Researcher: The binder covers a largely hydrophobic surface of strands and flanking helices on (S)-2-haloacid dehalogenase 4A from Pseudomonadota.

Target sequence: MAEPRLAPAGSVAGQRGGLARLKAGHIIATLSNGNTSLLLNMAKYAGLPWDAILGAEAAQAYKPMPQAYLRTAELLDLPPERICLVAAHNGDLAAARRCGFKTAFITRPREFGPNQQTDLLAEQDWDWVARDLVELAGILGC

Starting minibinder: NKNGFRRFIMFDSGEIIDLYYSALSEKNKKKFRKVEDNGSDEELMAFLAELLKEDAEDEQYAA

The two are predicted to dock like this:
Amino acid sequence: MAEPRLAPAGSVAGQRGGLARLKAGHIIATLSNGNTSLLLNMAKYAGLPWDAILGAEAAQAYKPMPQAYLRTAELLDLPPERICLVAAHNGDLAAARRCGFKTAFITRPREFGPNQQTDLLAEQDWDWVARDLVELAGILGC
Amino acid sequence: NKNGFRRFIMFDSGEIIDLYYSALSEKNKKKFRKVEDNGSDEELMAFLAELLKEDAEDEQYAA
């Protein structure tokens, strides 16, 4: 008897499952230039379990300014190397790495667009490379 | 080690957009895909918020 084929990676269950696994071993947070109140409302509607919603408002600086990263590390009372940025774009990771952050590159094309033509490949030896959040959680021992 | 957790993991806007997009109904995923190539991250976040709210309201009425 043949088993049904598995759902494609990146389904709702997959991404949320990866996020939940990361949360079990780490503190998970946004680092966004967007409005904090908007992200909070969205988290409530979507049921995403952020431990913190951080970004430009908390840091009083927009990415990719160095202050956005360094002030965030100061707010958390952590050296930058204890913080990992997860992103799908090489430029975002480069900016964070220049400030001392660890970096995780997600290589999977955006779920909603087969038309992505940039950042298909890692441009540096990022600290971690994964197709999606489920794979990243496995790499990080979650 | 001061905080008792191995690492603080932070997510950039693109990954945040992907996570919220993946939580949308199929109807609202289709709506989002029509505009995603034309908006700034701020515009896309605002639209996602409206679509997520719409989905939550639809679930309430369907119950």

Modeller: Every structure and binding effect here is computed, not measured. The binder's strand pairs with target strands around Ile27 and Cys84, while its first and third helices cover target Trp50 and Met42. Each trial alters the baseline, the best design so far, and is compared with it.

Researcher: The first trial is Phe8Met/Lys53Trp. Binder Phe8 packs against target Ile27, Leu76, Leu78 and Ile83, and Lys53 against Tyr45.

Modeller: Predicted binding is about unchanged, so the baseline stays. Met8 trades target Leu78 for Ala29, and Trp53 still meets Tyr45. Position 8 seems not to need a ring.

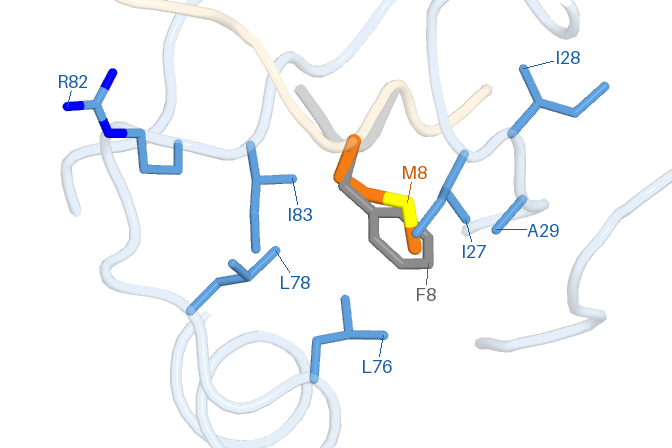
Phe8Met near target Ile27, Leu76 and Ile83, with the old side chain gray, the new one orange and target residues blue. In every panel, a dashed line is a polar contact in that particular model; the text goes by what most predictions agree on, which may be fewer bonds.

Researcher: What about Phe5His/Phe8Val? Binder Phe5, in a loop, touches target Ile27 and Arg82, and Phe8 has those same hydrophobic neighbours.

Modeller: This pair is predicted to boost binding and becomes the baseline. His5 makes no lasting contact, Val8 keeps target Ile27, Leu76 and Leu78, and binder Ser13 gains a hydrogen bond to target Ser32. Valine suits strands, which may help, but neither replacement is tested alone.

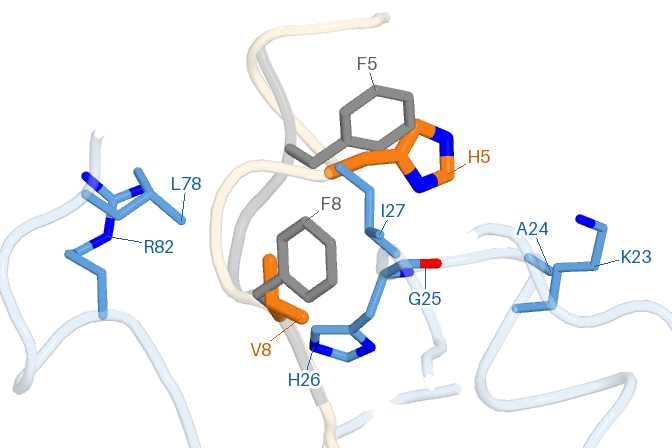
Phe5His/Phe8Val beside target His26, Ile27, Leu78 and Arg82.

Researcher: And Ile9Ala/Leu19Arg? On the binder's strand, Ile9 rests on target His26. In its first helix, Leu19 meets target Gln15, Leu19, Trp50 and Leu133.

Modeller: Together they are predicted to diminish binding. Ala9 keeps its strand pairing and Arg19 hydrogen-bonds to target Gln15, but binder Asp12 loses its salt bridge to target Lys63. A charge probably fits poorly in the greasy patch around position 19.

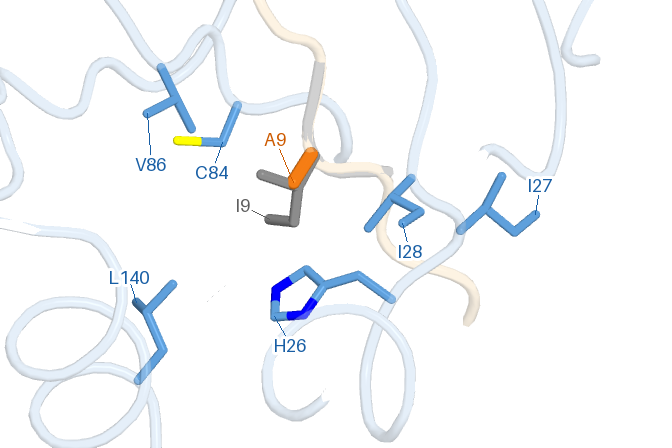
Ile9Ala near target His26, Ile27 and Ile28.

Researcher: Leu19Lys/Glu42Gly changes that same binder leucine, plus a third-helix glutamate with no stable target contact.

Modeller: The prediction is diminished binding. Of the leucine's partners, Lys19 retains only target Leu133. That again suggests a hydrophobic site, though glycine could also loosen the helix.

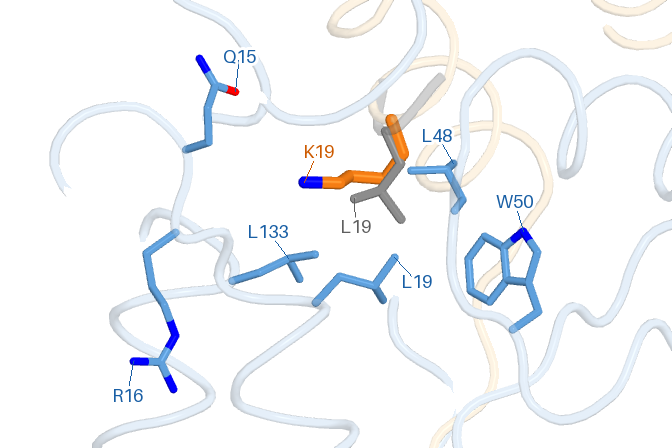
Leu19Lys among target Gln15, Leu19, Trp50 and Leu133.

Researcher: Ala46Leu/Leu48Lys lies in the binder's third helix, where Ala46 grazes target Leu38 and Leu48 leans on Met42.

Modeller: Binding is predicted to diminish sharply. Leu46 now packs against target Leu38, but Lys48 leaves Met42 and only brushes Glu111. Losing nonpolar cover over that methionine may outweigh the gain.

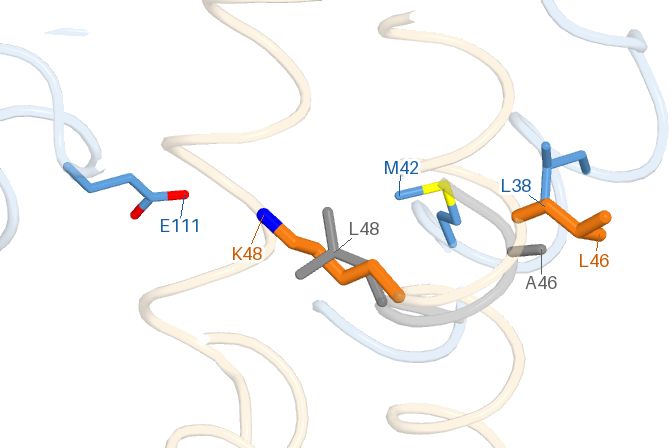
Ala46Leu/Leu48Lys with target Leu38, Met42 and Glu111.

Researcher: How does Gly4Ala/Phe11Trp fare? Binder Gly4 has no regular partner, while Phe11, on the strand, sits among target Leu19, Leu22, Ile28, Trp50, Val86 and Leu133.

Modeller: It is predicted to diminish binding. Ala4's backbone bonds to target Arg82 and Trp11 keeps the pocket contacts, but binder Glu15 loses target Val86 and Ile106. The larger ring may displace its neighbours.

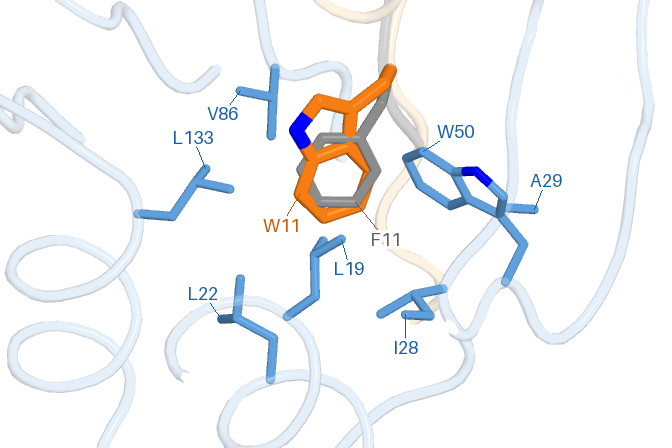
Phe11Trp amid target Leu19, Ile28, Trp50 and Val86.

Researcher: Phe11Tyr/Asp12Glu alters that pocket residue and the next. Binder Asp12 forms a salt bridge with target Lys63 and lies against Ala87 and Asp92.

Modeller: The models have binding greatly diminished. Tyr11 loses target Leu22, and Glu12 loses the bridge while staying near the negative Asp92. A buried hydroxyl and an overlong acid could both be costly.

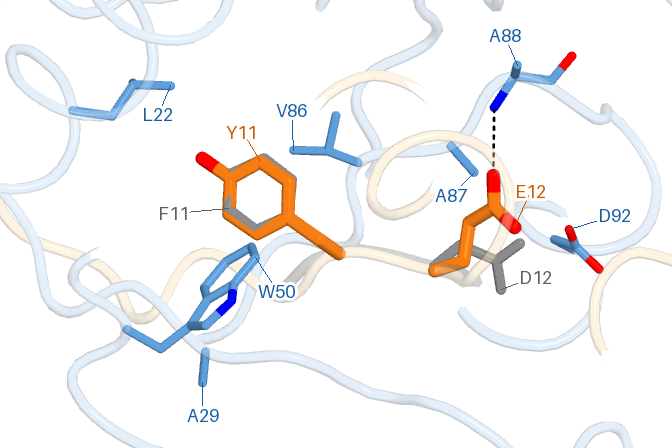
Phe11Tyr/Asp12Glu near target Leu22, Trp50, Ala87 and Asp92.

Researcher: And Phe11Tyr/Lys29Arg? Phe11 fills the same pocket, and binder Lys29, in the second helix, has no consistent target contact.

Modeller: This is also predicted to diminish binding, though less steeply. Tyr11 again loses target Leu22, and Arg29 merely skims Val12. The hydroxyl is the likely problem, and the comparison suggests Asp12Glu adds a penalty of its own.

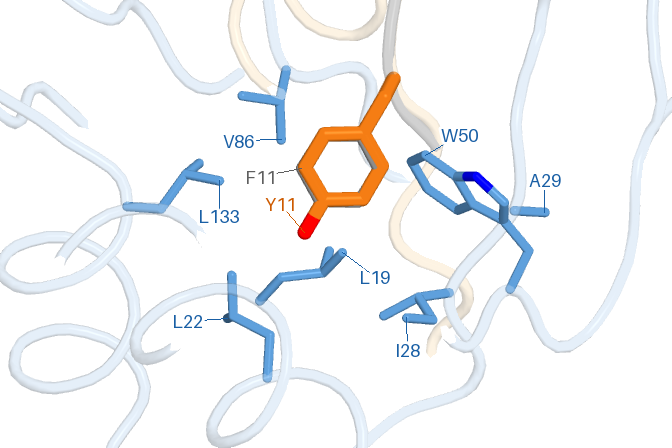
Phe11Tyr with target Leu19, Leu22, Trp50 and Val86.

Researcher: In Leu48Val/Leu52Tyr, both binder leucines cover target Met42, and Leu52 also reaches Tyr45 and Ala46.

Modeller: Diminished binding is expected. Val48 hardly reaches Met42 and Tyr52 loses it, while binder Asp12's salt bridge disappears. Leucine's length and shape seem to suit this patch.

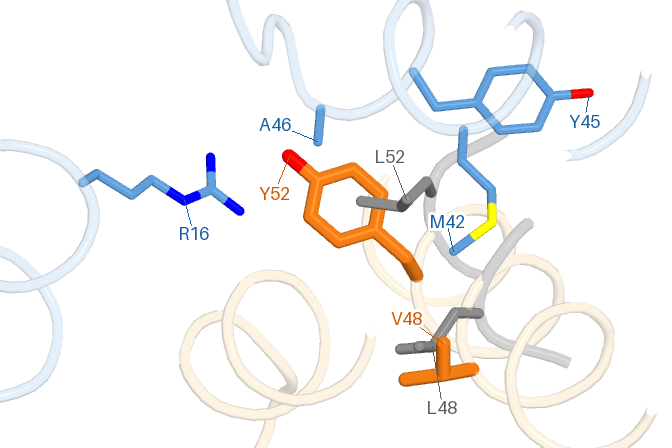
Leu48Val/Leu52Tyr beside target Met42, Tyr45 and Ala46.

Researcher: What of Asp12Phe/Ile17Thr? Binder Asp12 bridges to target Lys63, and Ile17, in the first helix, touches Phe112.

Modeller: These are predicted to diminish binding. Phe12 gives up the bridge and the backbone pairing with target Val86, and Thr17 loses Phe112. Position 12 appears to favor a short acid.

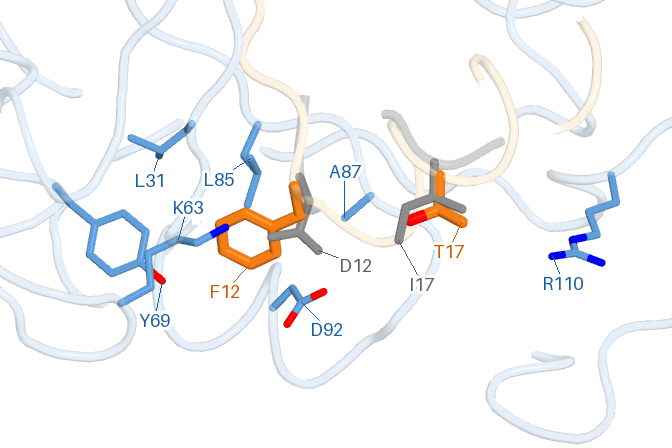
Asp12Phe/Ile17Thr near target Lys63, Asp92 and Arg110.

Researcher: Consider Tyr20Lys/Phe32Gln. Binder Tyr20 packs among target Met42, Ala43, Ala46 and Leu48, hydrogen-bonding to Trp50 and the backbone of Leu39 and Ala43. Binder Phe32 touches target Phe112.

Modeller: Predicted binding diminishes drastically, and the binder cannot be placed reliably, so new contacts are unknown. Lysine probably cannot supply both tyrosine's flat ring and its hydrogen bonds, though losing Phe32 may matter too.

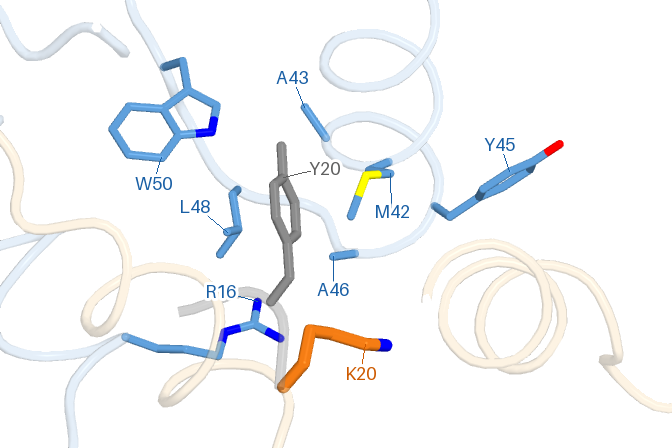
Tyr20Lys, laid onto the baseline's pose, among target Met42, Ala43 and Trp50.

Researcher: And Met10Glu/Leu44Phe? From the binder's strand, Met10 contacts target Leu31, Leu54, Thr72 and Ile83. Binder Leu44 just brushes target Arg110.

Modeller: The pair is predicted to diminish binding, although Phe44 gains target Phe112. Glu10 keeps the strand pairing but loses Leu54 and Thr72. Burying an acid among nonpolar side chains is the probable cost.

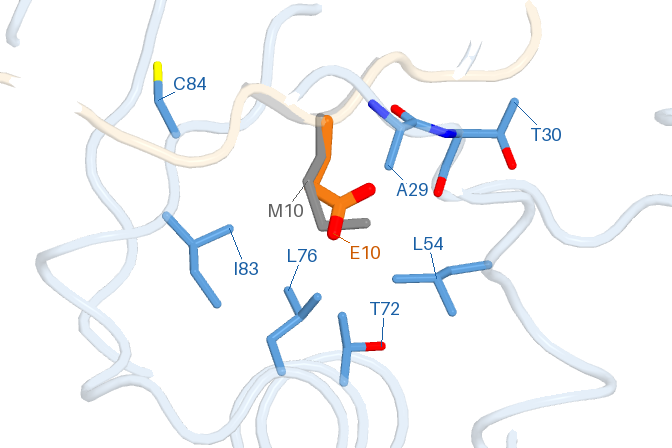
Met10Glu near target Leu54, Thr72 and Ile83.

Researcher: Ile16Phe/Lys29Pro changes binder Ile16, which rests on target Thr30 and Trp50, and Lys29, which has no fixed partner.

Modeller: A large drop in binding is predicted. Phe16 adds target Leu39, but binder Leu19 loses target Leu19 and Trp50. Pro29 makes no stable contact. The ring may crowd the interface, or proline may disrupt the second helix.

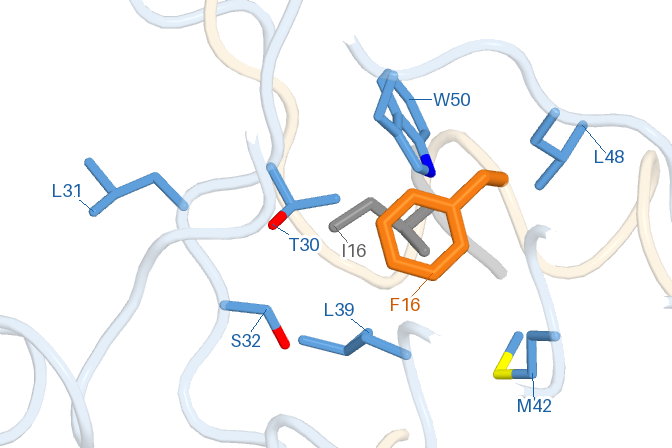
Ile16Phe beside target Thr30, Leu39 and Trp50.

Researcher: Glu15Arg/Ala23Asp is in the binder's first helix. Glu15 lies against target Val86, Ala87 and Ile106, and Ala23 against Arg16.

Modeller: It is predicted to diminish binding severely, with no trustworthy placement of the binder. A long positive side chain may not fit at 15, near target Arg110, but Asp23 could share the blame.

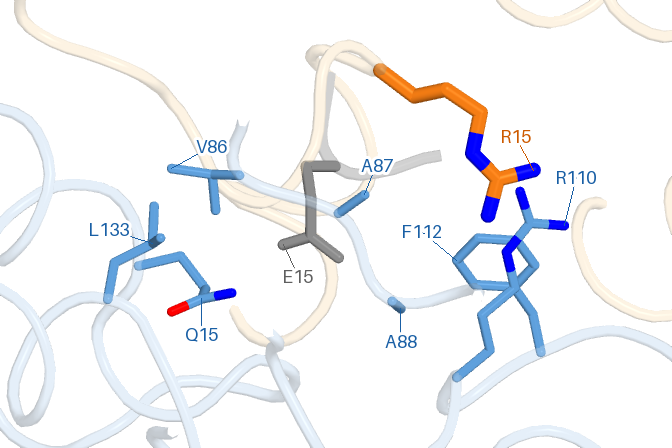
Glu15Arg, laid onto the baseline's pose, near target Val86, Ala87 and Arg110.

Researcher: What about Asp18Gly/Asp37Pro? Binder Asp18, in the first helix, only grazes target Phe112, and Asp37, in a loop, grazes Pro114.

Modeller: Binding is expected to diminish. Gly18 makes only glancing contacts, Pro37 has no lasting ones, and binder Asp12 loses target Lys63. Both replacements alter backbone flexibility, which might shift the interface.

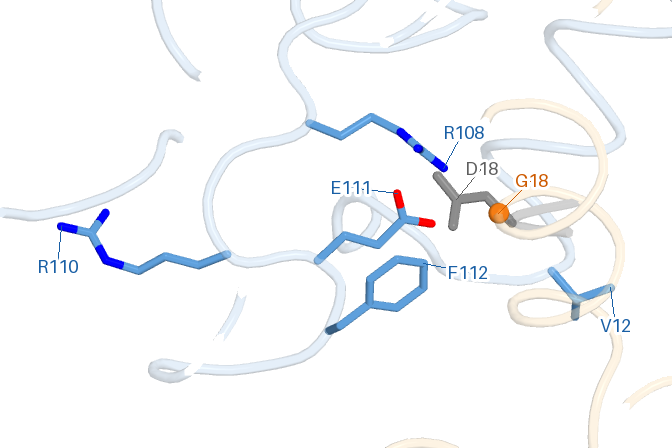
Asp18Gly near target Arg108, Arg110 and Phe112.

Researcher: And Asn3Ala/Ala23Val? Binder Asn3 has no steady partner, and Ala23 touches target Arg16.

Modeller: These are predicted to boost binding, and both join the baseline. Val23 keeps target Arg16 and adds Val12, while Ala3 stays free. The extra nonpolar contact is a plausible cause, though it is not isolated.

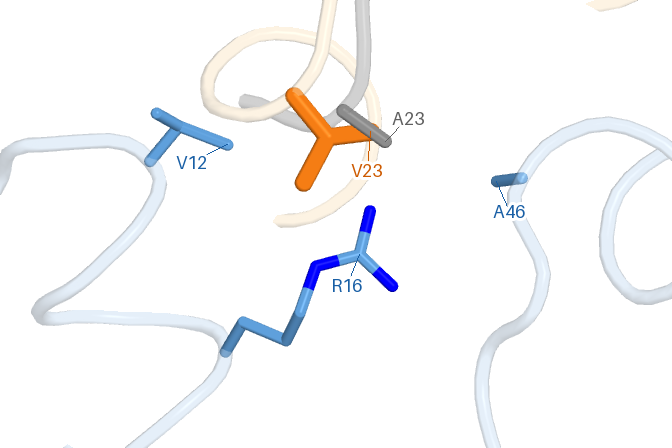
Ala23Val with target Val12, Arg16 and Ala46.

Researcher: Take Ile17Phe/Glu36Ile. In this baseline, binder Ile17 has no persistent contact, and Glu36, in a loop, touches target Phe112.

Modeller: The prediction is that binding diminishes. Yet Phe17 gains target Leu38, Met42 and Phe112, and Ile36 keeps Phe112. Binder Glu15 and Asp18 lose target Ala87 and Gln15, respectively, but the contacts offer no clear explanation.

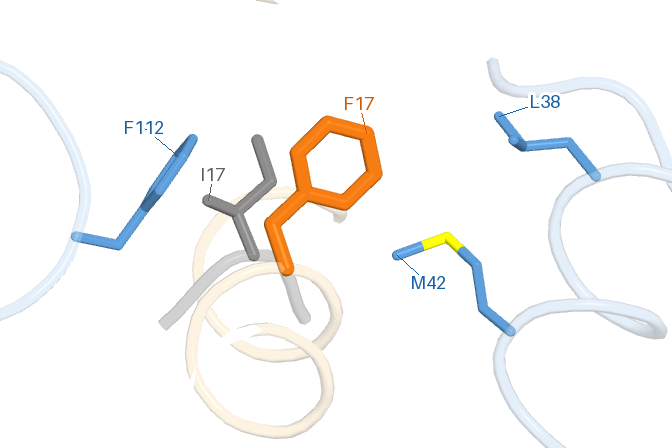
Ile17Phe among target Leu38, Met42 and Phe112.

Researcher: How about Phe11Tyr/Phe32Tyr? Binder Phe11 occupies the pocket by target Trp50 and Val86, and Phe32 now lacks a stable target contact.

Modeller: They are predicted to diminish binding greatly. Tyr11 keeps the same neighbours and Tyr32 gains none, so contacts don't account for it. Every trial with Tyr11 falls behind, consistent with a pocket that disfavors a hydroxyl.

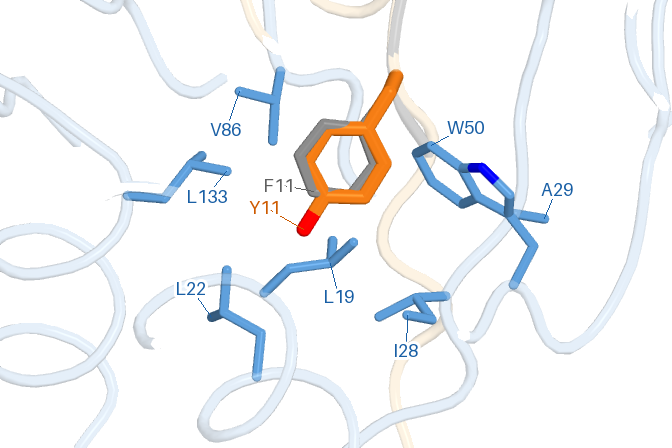
Phe11Tyr within target Leu19, Ile28, Trp50 and Val86.

Researcher: And Arg6Ala/Ser13Asp? Binder Arg6 brushes target Gly25, His26 and Arg82. Ser13, at the start of the first helix, hydrogen-bonds to target Ser32.

Modeller: A boost in binding is predicted, and both are carried forward. Asp13 keeps the Ser32 bond, adds one to the backbone of target Asn33 and forms a salt bridge with Lys63. Ala6 makes only light contacts and removes a positive charge near target Arg82. Either change could contribute.

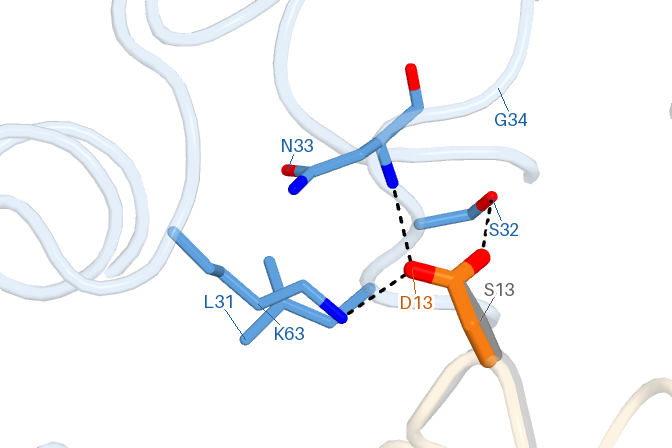
Ser13Asp beside target Ser32, Asn33 and Lys63.

Researcher: Which design is best overall?

Modeller: The one carrying Asn3Ala/Phe5His/Arg6Ala/Phe8Val/Ser13Asp/Ala23Val. It is predicted to bind far better than the start, with a confidently modelled interface.

Final sequence: NKAGHARVIMFDDGEIIDLYYSVLSEKNKKKFRKVEDNGSDEELMAFLAELLKEDAEDEQYAA

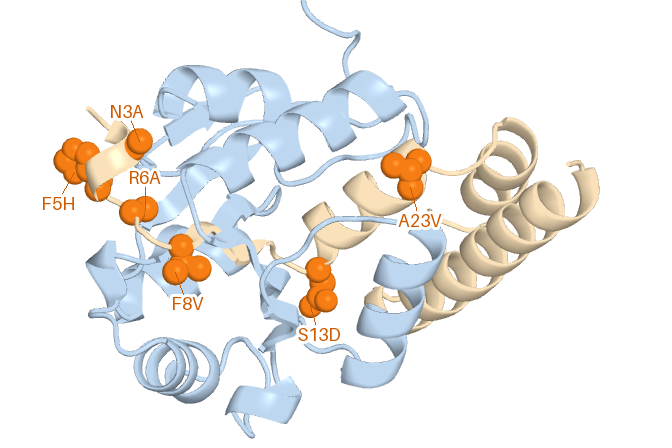
The final complex, with the target pale blue, the binder pale orange and side chains that differ from the start as orange spheres.

Researcher: So what does this target want from a binder?

Modeller: The predictions favor a strand, binder positions 7 to 11, paired with both target strands. Valine suffices at 8, methionine suits the nonpolar site at 10, and phenylalanine fits best at 11. Just beyond, aspartates at 12 and 13 both engage target Lys63.

In the first helix, they favor keeping Glu15 and Ile16, leucine at 19 against target Trp50, and tyrosine at 20 for packing and hydrogen bonds. Valine at 23 is welcome, though its contacts don't persist in the final model. In the third helix, Met45, Leu48 and Leu52 cover target Met42.

Since replacements come in pairs, individual effects are inferred. Still, the predictions argue against charges at 10, 19, 20 or 48, tyrosine or tryptophan at 11, larger residues at 12, arginine at 15, and glycine or proline within helices. They also caution against bulk added simply to make more contacts.